# Shaping a nanobody against a KNR4-like protein

A phenylalanine beside a glycine, set in a loop, marks this site on a bacterial KNR4-like cell wall assembly/cell proliferation coordinating protein. The binder is a nanobody, numbered sequentially along its chain rather than by an antibody scheme. Every structure and outcome here is computed, with no input from binding measurements.

Target: MKIKEFINFLENKMKTKPNLFLFRDNEPKATIEDVNNIEKILLGKLPESFIEFQIKFGGGTFGFAEIFSVCENSDFYVLNNENVLEKDFFPVSDDQCGGVYCFKKNNEKFEDKIYYLDLSNLEVIVEETEFNFIQMFMKLAFNK

Starting nanobody: EVQLVESGGGLVQAGGSLRLSCVASGITSKRWIMAWYRQPPGNERDWVATINNRRTKYADSVKGRFTVSRDNAKNTLYLQMNSLEPEDTATYYCWDEFNEIWGQGTLVTVSS

Backbone model:
């Protein structure tokens, strides 16, 4: 699914299943400046699909998922103190069970490929998934 | 298979209180959204309250009087209803958004 199709799908889902989105009030949408600031801090470009998602919707709660925000004024801001990261990983969604779904940086670019970091044990375990951002989102937010 | 069983309904006088329970059997998702709805006699099912892992929301008609909570260890959703009014008379249903299932309902009757 391409990002434009996904945006249309998500907007329609918000109309047809509003109970999945009850907790989205007051979530800020990202500006280009918000994205540029995060990319500068992390020395890496974010995937285009994720950028378009953040500009259109921001982060926060979507169905059963929580998506980190690039907006400093969001409660879901990715660089809050509580979101201490492994180097070269950008957190996308916290599973609330000791793990986090991330993009991985390679050559100053975060690729559109999801890695799962298990932080529940003493050693961080990194698992490459078969998903990109949209695929992960559909699984987590809508049990797809 | 997940099933929802409501209990705690009954007859109560206006100004009284009741606590409803909804026990979920089976394995539920780590991420969940659950809700209470009510259906007054002869009317449509109306939303009452929704809860997820972090937050609650209430219909305006019940704010300040009703409280939703969940005991995760018992997989039980609660609805504490205070300052009951005759207009609160309804069959109350539990809803699990993840599994898309309803409970059977429990009848609450508030007499004047």
């Amino acid at each position: 699914m391409k990002i434009k199709e996904f945006i249309n799908f998500l907007e329609n889902k918000m109309k047809t299943k509003p109970n999945l989105f009850l907790f989205r009030d007051n979530e800020p949408k990202a500006t280009i400046e918000d994205v540029n600031n995060i990319e500068k801090i992390l020395l890496g470009k974010l995937p285009e699909s994720f950028i378009e998602f953040q500009i259109k919707f921001g982060g926060g709660t979507f169905g059963f998922a929580e998506i980190f925000s690039v907006c400093e004024n969001s409660d879901f801001y990715v660089l809050n103190n509580e979101n201490v990261l492994e180097k070269d990983f950008f957190p996308v969604s916290d599973d609330q069970c000791g793990g986090v779904y991330c993009f991985k940086k390679n050559n100053e670019k975060f690729e559109d490929k999801i890695y799962y970091l298990d932080l529940s044990n003493l050693e961080v375990i990194v698992e490459e998934t078969e998903f990109n951002f949209i695929q992960m989102f559909m699984k987590l937010a809508f049990n797809k | 298979e997940v099933q929802l069983v409501e209990s705690g309904g009954g007859l109560v006088q206006a100004g009284g209180s009741l606590r409803l329970s909804c026990v979920a059997s089976g394995i539920t998702s780590k991420r969940w959204i659950m809700a209470w709805y009510r259906q007054p006699p002869g009317n449509e099912r109306d939303w009452v309250a929704t809860i997820n892992n972090r937050r609650t929301k209430y219909a305006d008609s019940v704010k300040g009087r009703f409280t939703v909570s969940r005991d995760n260890a018992k997989n039980t959703l609660y609805l504490q209803m205070n300052s009951l009014e005759p207009e609160d008379t309804a069959t109350y249903y539990c809803w699990d958004e993840f599994n898309e299932i309803w409970g059977q309902g429990t009848l609450v009757t508030v007499s004047s």

Initially, the nanobody's CDR1 and CDR3 loops meet that phenylalanine, the target's Phe64, while CDR2 lies against the target's Leu22 and Phe23. Each design is made from, and compared with, the best so far, called the baseline. All mutations are in the nanobody.

## 1. Position 31

Mutating arginine 31 to lysine in CDR1 leaves predicted affinity about the same. Lysine still packs against the target's Phe64 and hydrogen-bonds to its backbone, but loses the target's Asp94 and Asp95. Those contacts appear dispensable, and the baseline stays.

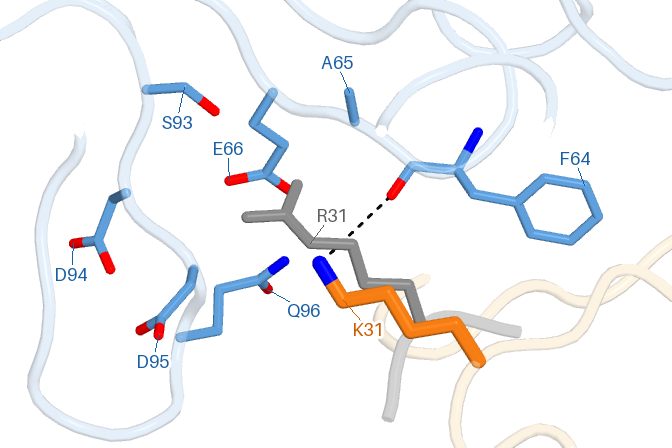
Arginine 31 to lysine near the target's Phe64, Asp94 and Asp95, with the old side chain gray, the new one orange and target residues blue. Each close-up shows one of several predicted models, with close polar atoms joined by dashes; the text counts only contacts that most of the models share.

## 2. Position 55

With arginine 55 to isoleucine in CDR2, the design ranks far lower. Arginine rests on the target's Phe23, whereas the variant has no reliable binding pose. Isoleucine, branched close to the backbone, may fit this spot poorly.

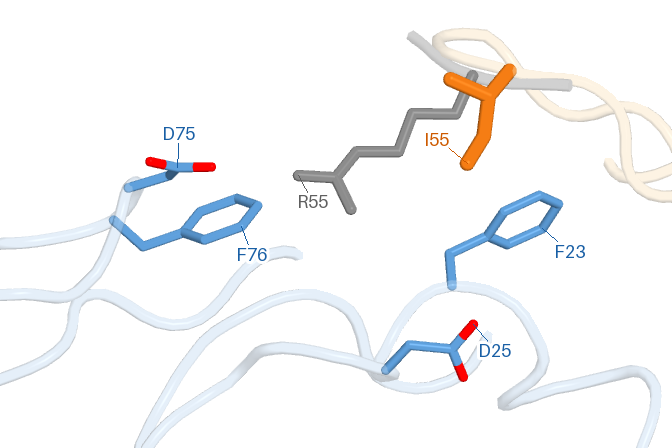
Arginine 55 to isoleucine near the target's Phe23 and Asp25.

## 3. Positions 30 and 33

Lysine 30 to asparagine and isoleucine 33 to tyrosine, both in CDR1, are together predicted to bind better. Position 30 touches the target's Cys97 either way. Tyrosine keeps isoleucine's contacts with the target's Leu20, Gly63 and Phe64, reaches Phe23 and hydrogen-bonds to the Asn19 backbone. A large ring with a polar tip plausibly suits this hydrophobic patch, though the pair shares the credit. Both mutations enter the baseline.

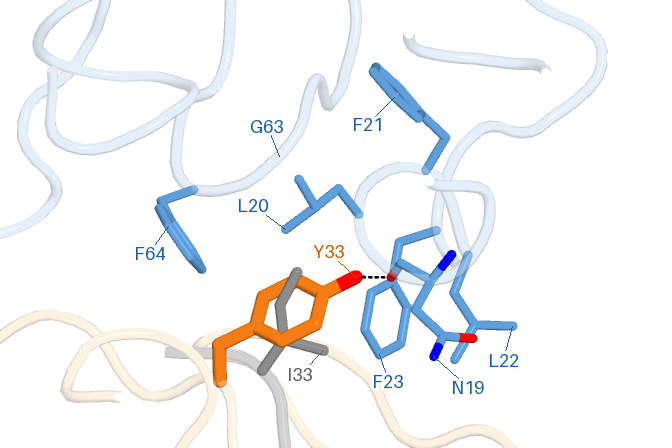
Isoleucine 33 to tyrosine among the target's Asn19, Leu20, Phe23 and Phe64.

## 4. Position 98

Phenylalanine 98 to arginine in CDR3 gives higher predicted affinity. Phenylalanine simply packs against the target's Phe64 and Asn143. Arginine keeps the Phe64 contact and forms hydrogen bonds with Asn143, including one involving backbone. A long side chain with a polar end seems to serve both neighbors, and Arg98 is carried forward.

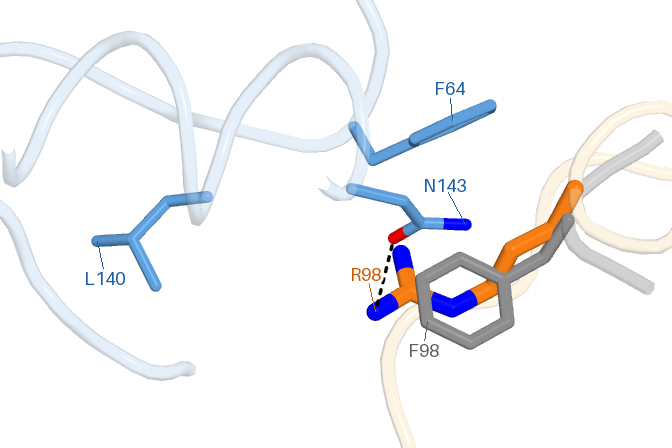
Phenylalanine 98 to arginine beside the target's Phe64 and Asn143.

## 5. Position 33

Changing tyrosine 33 to glycine is predicted to bind far worse. Glycine has no side chain to span the target's Leu20, Phe23 and Phe64, and no trustworthy pose emerges. It probably leaves a gap and may also loosen CDR1.

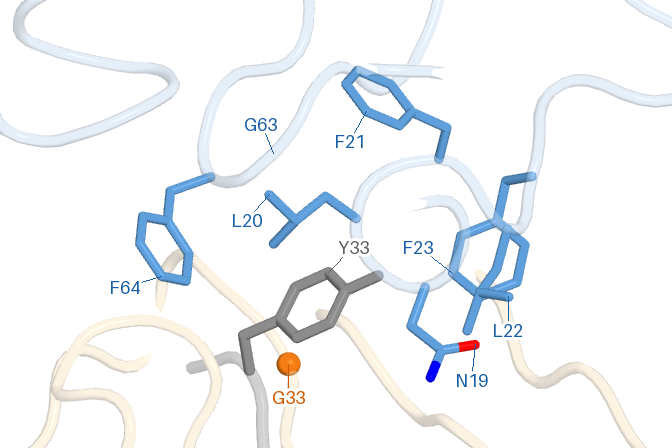
Tyrosine 33 to glycine beside the target's Leu20, Phe23 and Phe64.

## 6. Positions 33 and 98

Combining tyrosine 33 to methionine with arginine 98 to leucine ranks lower. Methionine retains the target's Phe23 and Phe64 but loses Asn19, Leu20 and Gly63. Leucine touches the target's Phe64 and Asn143 without hydrogen bonding. Either loss could be responsible.

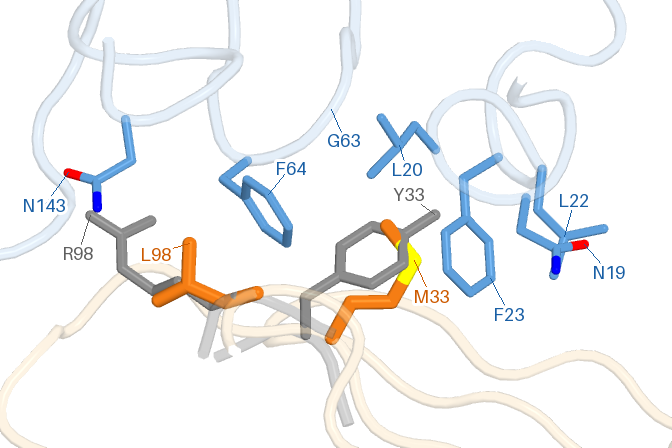
Tyrosine 33 to methionine and arginine 98 to leucine near the target's Phe23, Phe64 and Asn143.

## 7. Position 51

Isoleucine 51 to leucine in CDR2 ranks about level with the baseline and is not kept. Both side chains only graze the target's Phe23, so this conservative swap probably has little to act on.

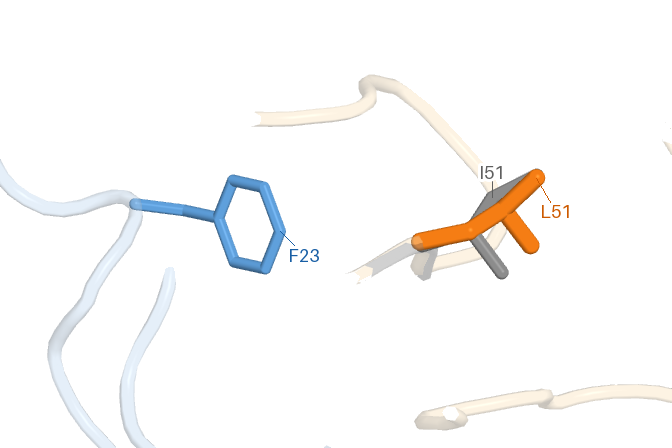
Isoleucine 51 to leucine near the target's Phe23.

## 8. Position 33

After tyrosine 33 to valine, predicted affinity is far lower. Of tyrosine's partners on the target, only Phe64 remains, and the hydrogen bond to the Asn19 backbone disappears. Hydrophobicity without reach seems insufficient here.

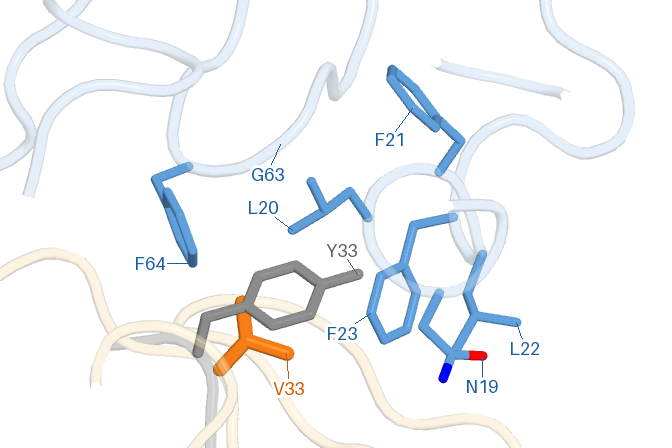
Tyrosine 33 to valine among the target's Asn19, Phe23 and Phe64.

## 9. Position 97

Glutamate 97 to lysine in CDR3 ranks far lower. Glutamate packs against the target's Leu20 and Phe64, while the lysine variant cannot be placed with confidence. Charge reversal may matter, but glutamate makes no salt bridge with the target, so the contacts leave the large drop unexplained.

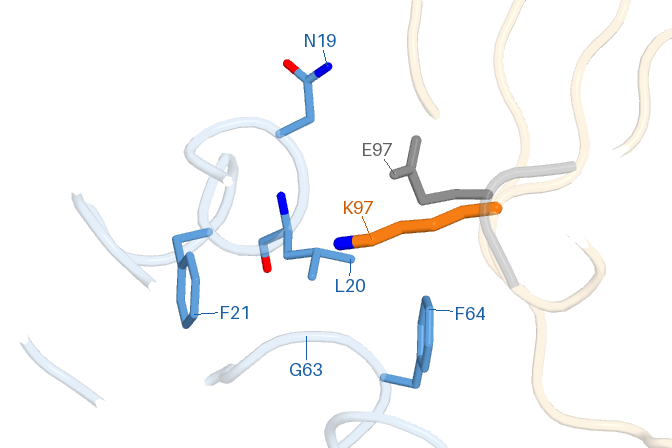
Glutamate 97 to lysine, overlaid on the earlier pose, near the target's Leu20 and Phe64.

## 10. Positions 57 and 97

Lysine 57 to tyrosine in CDR2, with glutamate 97 to methionine, is predicted to bind far worse. Lysine packs on the target's Leu22 and Phe23, hydrogen-bonds to the Leu22 backbone and forms a salt bridge with Asp25, which tyrosine cannot do. Methionine also removes a charge. No dependable pose results, and the two effects cannot be separated.

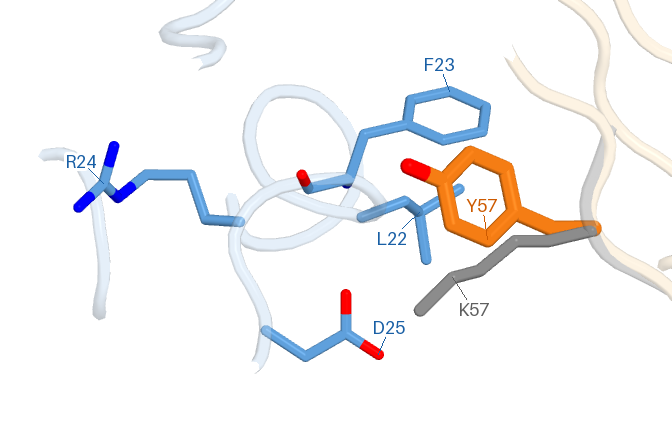
Lysine 57 to tyrosine near the target's Leu22, Phe23 and Asp25.

## 11. Positions 57 and 98

Predicted affinity is far lower with lysine 57 to serine and arginine 98 to isoleucine. Serine touches only the target's Phe23, giving up Leu22 and Asp25. Isoleucine keeps the target's Phe64 and adds Leu20, Gly63 and Phe142, but loses Asn143. The extra packing apparently cannot offset the combined losses.

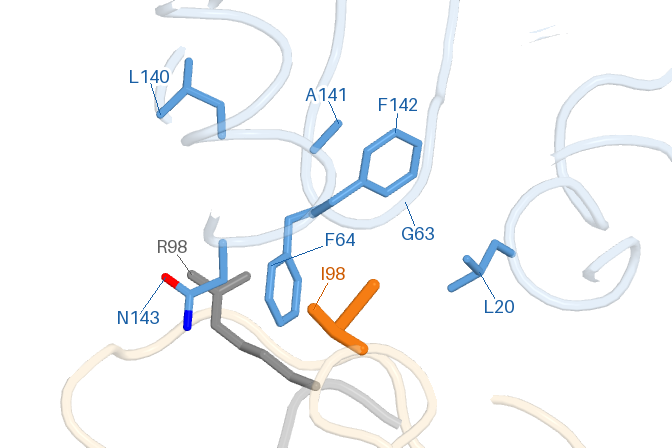
Arginine 98 to isoleucine near the target's Phe64, Phe142 and Asn143.

## 12. Position 31

Arginine 31 to isoleucine is predicted to bind better. In the current baseline, arginine hydrogen-bonds to the target's Phe64 backbone and touches Leu140. Isoleucine instead packs against the target's Phe64 and Gln96. Since lysine was neutral in design 1, a compact nonpolar side chain seems to suit this spot more than a long charged one. Ile31 joins the baseline.

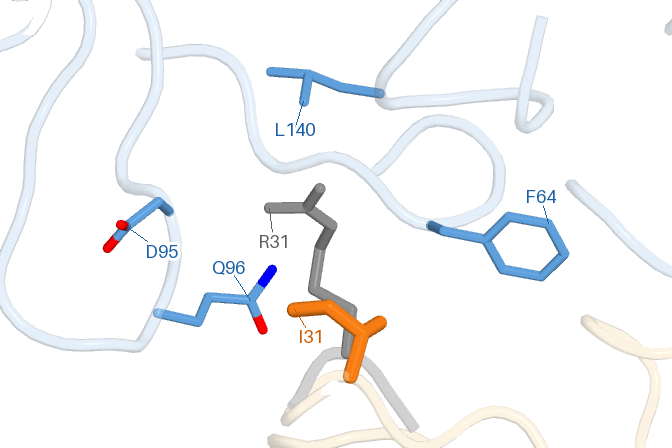
Arginine 31 to isoleucine near the target's Phe64, Gln96 and Leu140.

## 13. Positions 33 and 98

The pairing of tyrosine 33 to methionine and arginine 98 to phenylalanine ranks lower. Methionine reaches only the target's Phe23 and Phe64, losing tyrosine's hydrogen bonds to the Asn19 and Leu20 backbone. Phenylalanine keeps a backbone hydrogen bond with the target's Asn143 but cannot bond through its side chain. Design 4 suggests that position 98 bears part of the cost.

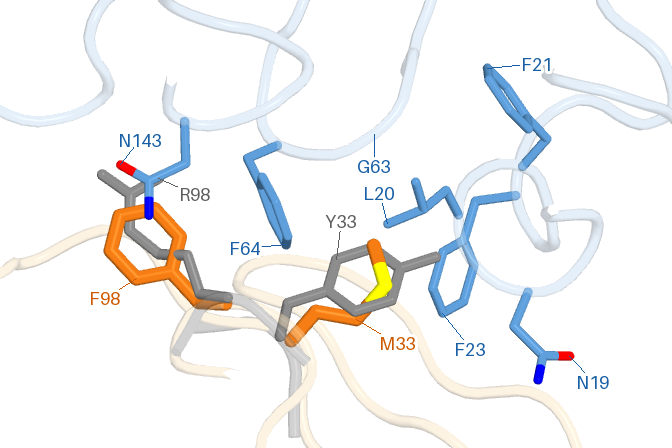
Tyrosine 33 to methionine and arginine 98 to phenylalanine near the target's Phe23, Phe64 and Asn143.

## 14. Positions 53 and 97

Asparagine 53 to tyrosine in CDR2, plus glutamate 97 to glutamine, ranks far lower. Asparagine hydrogen-bonds to the target's Gln96, where a bulky ring may not fit. Glutamine keeps glutamate's shape but lacks its charge. With the pose unresolved, either mutation could be the cause.

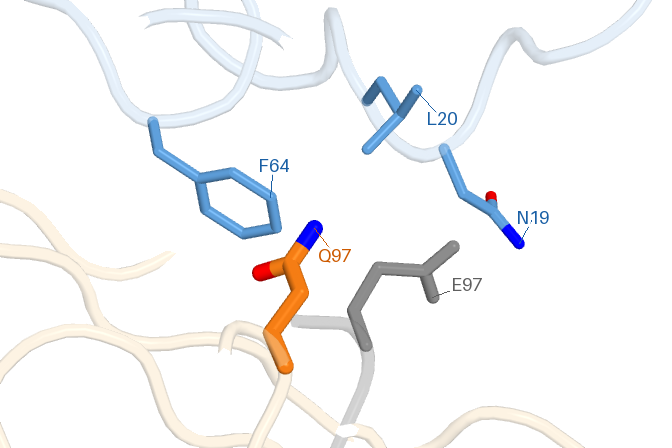
Glutamate 97 to glutamine near the target's Asn19, Leu20 and Phe64.

## 15. Positions 33 and 50

Tyrosine 33 to glutamate, with threonine 50 to valine in CDR2, is predicted to bind far worse. Valine preserves threonine's packing on the target's Leu22 and Phe23, while glutamate retains only Phe23. Placing a charge on this hydrophobic patch is the likelier cause, though it is not tested alone.

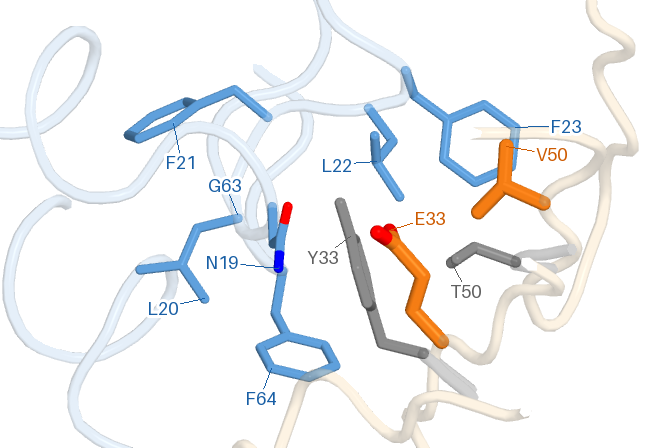
Tyrosine 33 to glutamate and threonine 50 to valine near the target's Leu22, Phe23 and Phe64.

## 16. Positions 52 and 55

Asparagine 52 to serine and arginine 55 to serine, both in CDR2, give lower predicted affinity. Both serines still touch the target's Phe23. Arginine's hydrogen bond to that residue's backbone and its salt bridge with the target's Asp25, both present in this baseline, are lost. Smaller side chains may also cover the ring less well.

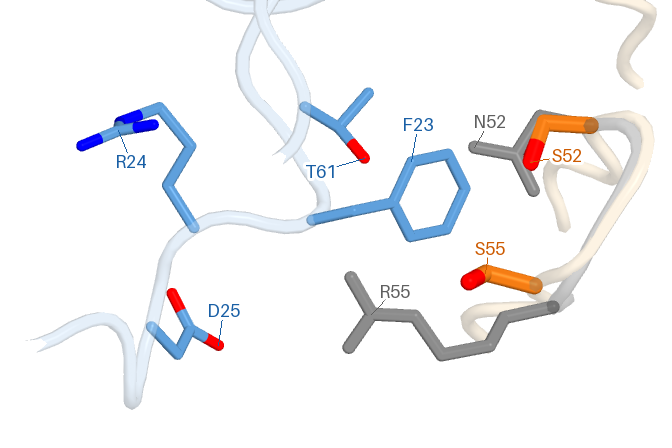
Asparagine 52 to serine and arginine 55 to serine near the target's Phe23 and Asp25.

## 17. Positions 55 and 56

Arginine 55 to tyrosine with threonine 56 to valine leaves predicted affinity essentially unchanged, so the baseline stays. Position 56 hardly reaches the target's Phe23 either way. Tyrosine packs on Phe23 without arginine's hydrogen bond or salt bridge. Those bonds therefore seem replaceable, perhaps by a broad ring, which isoleucine and serine lack.

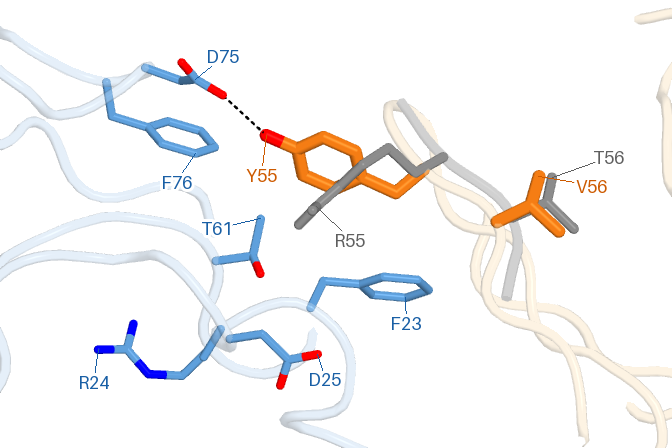
Arginine 55 to tyrosine and threonine 56 to valine near the target's Phe23 and Asp25.

## What the predictions favor

Design 12 is the overall best, carrying Asn30, Ile31, Tyr33 and Arg98. It ranks far higher than the start, and its interface is modelled with confidence.

Final nanobody: EVQLVESGGGLVQAGGSLRLSCVASGITSNIWYMAWYRQPPGNERDWVATINNRRTKYADSVKGRFTVSRDNAKNTLYLQMNSLEPEDTATYYCWDERNEIWGQGTLVTVSS

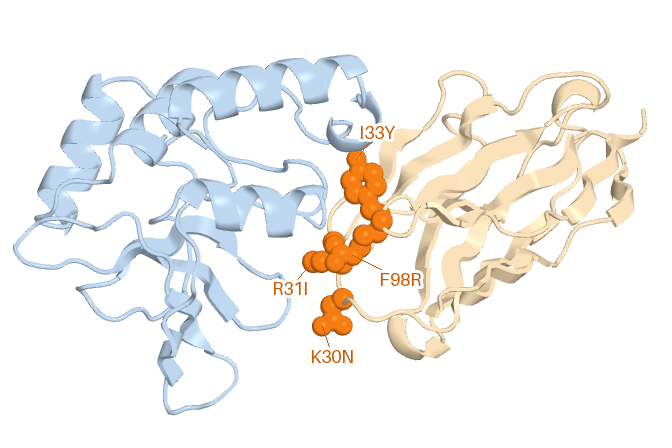
The final complex, with the target pale blue, the nanobody pale orange and side chains that differ from the start as orange spheres.

The predictions favor covering the target's Leu20, Phe23 and Phe64 while hydrogen-bonding to nearby polar groups. The nanobody's Tyr33 does both, and every design replacing it ranks lower. Around the target's Phe64, isoleucine is favored at nanobody position 31, and arginine, which also reaches the target's Asn143, at 98.

Against the target's Phe23, position 55 appears to suit arginine or tyrosine. The nanobody's Glu97 is worth retaining, as is Lys57 opposite the target's Asp25, although Lys57 is only changed alongside other mutations. The predictions argue against small or acidic residues at 33, isoleucine at 55, lysine at 97, and trading the polar contacts of 57 and 98 for packing alone.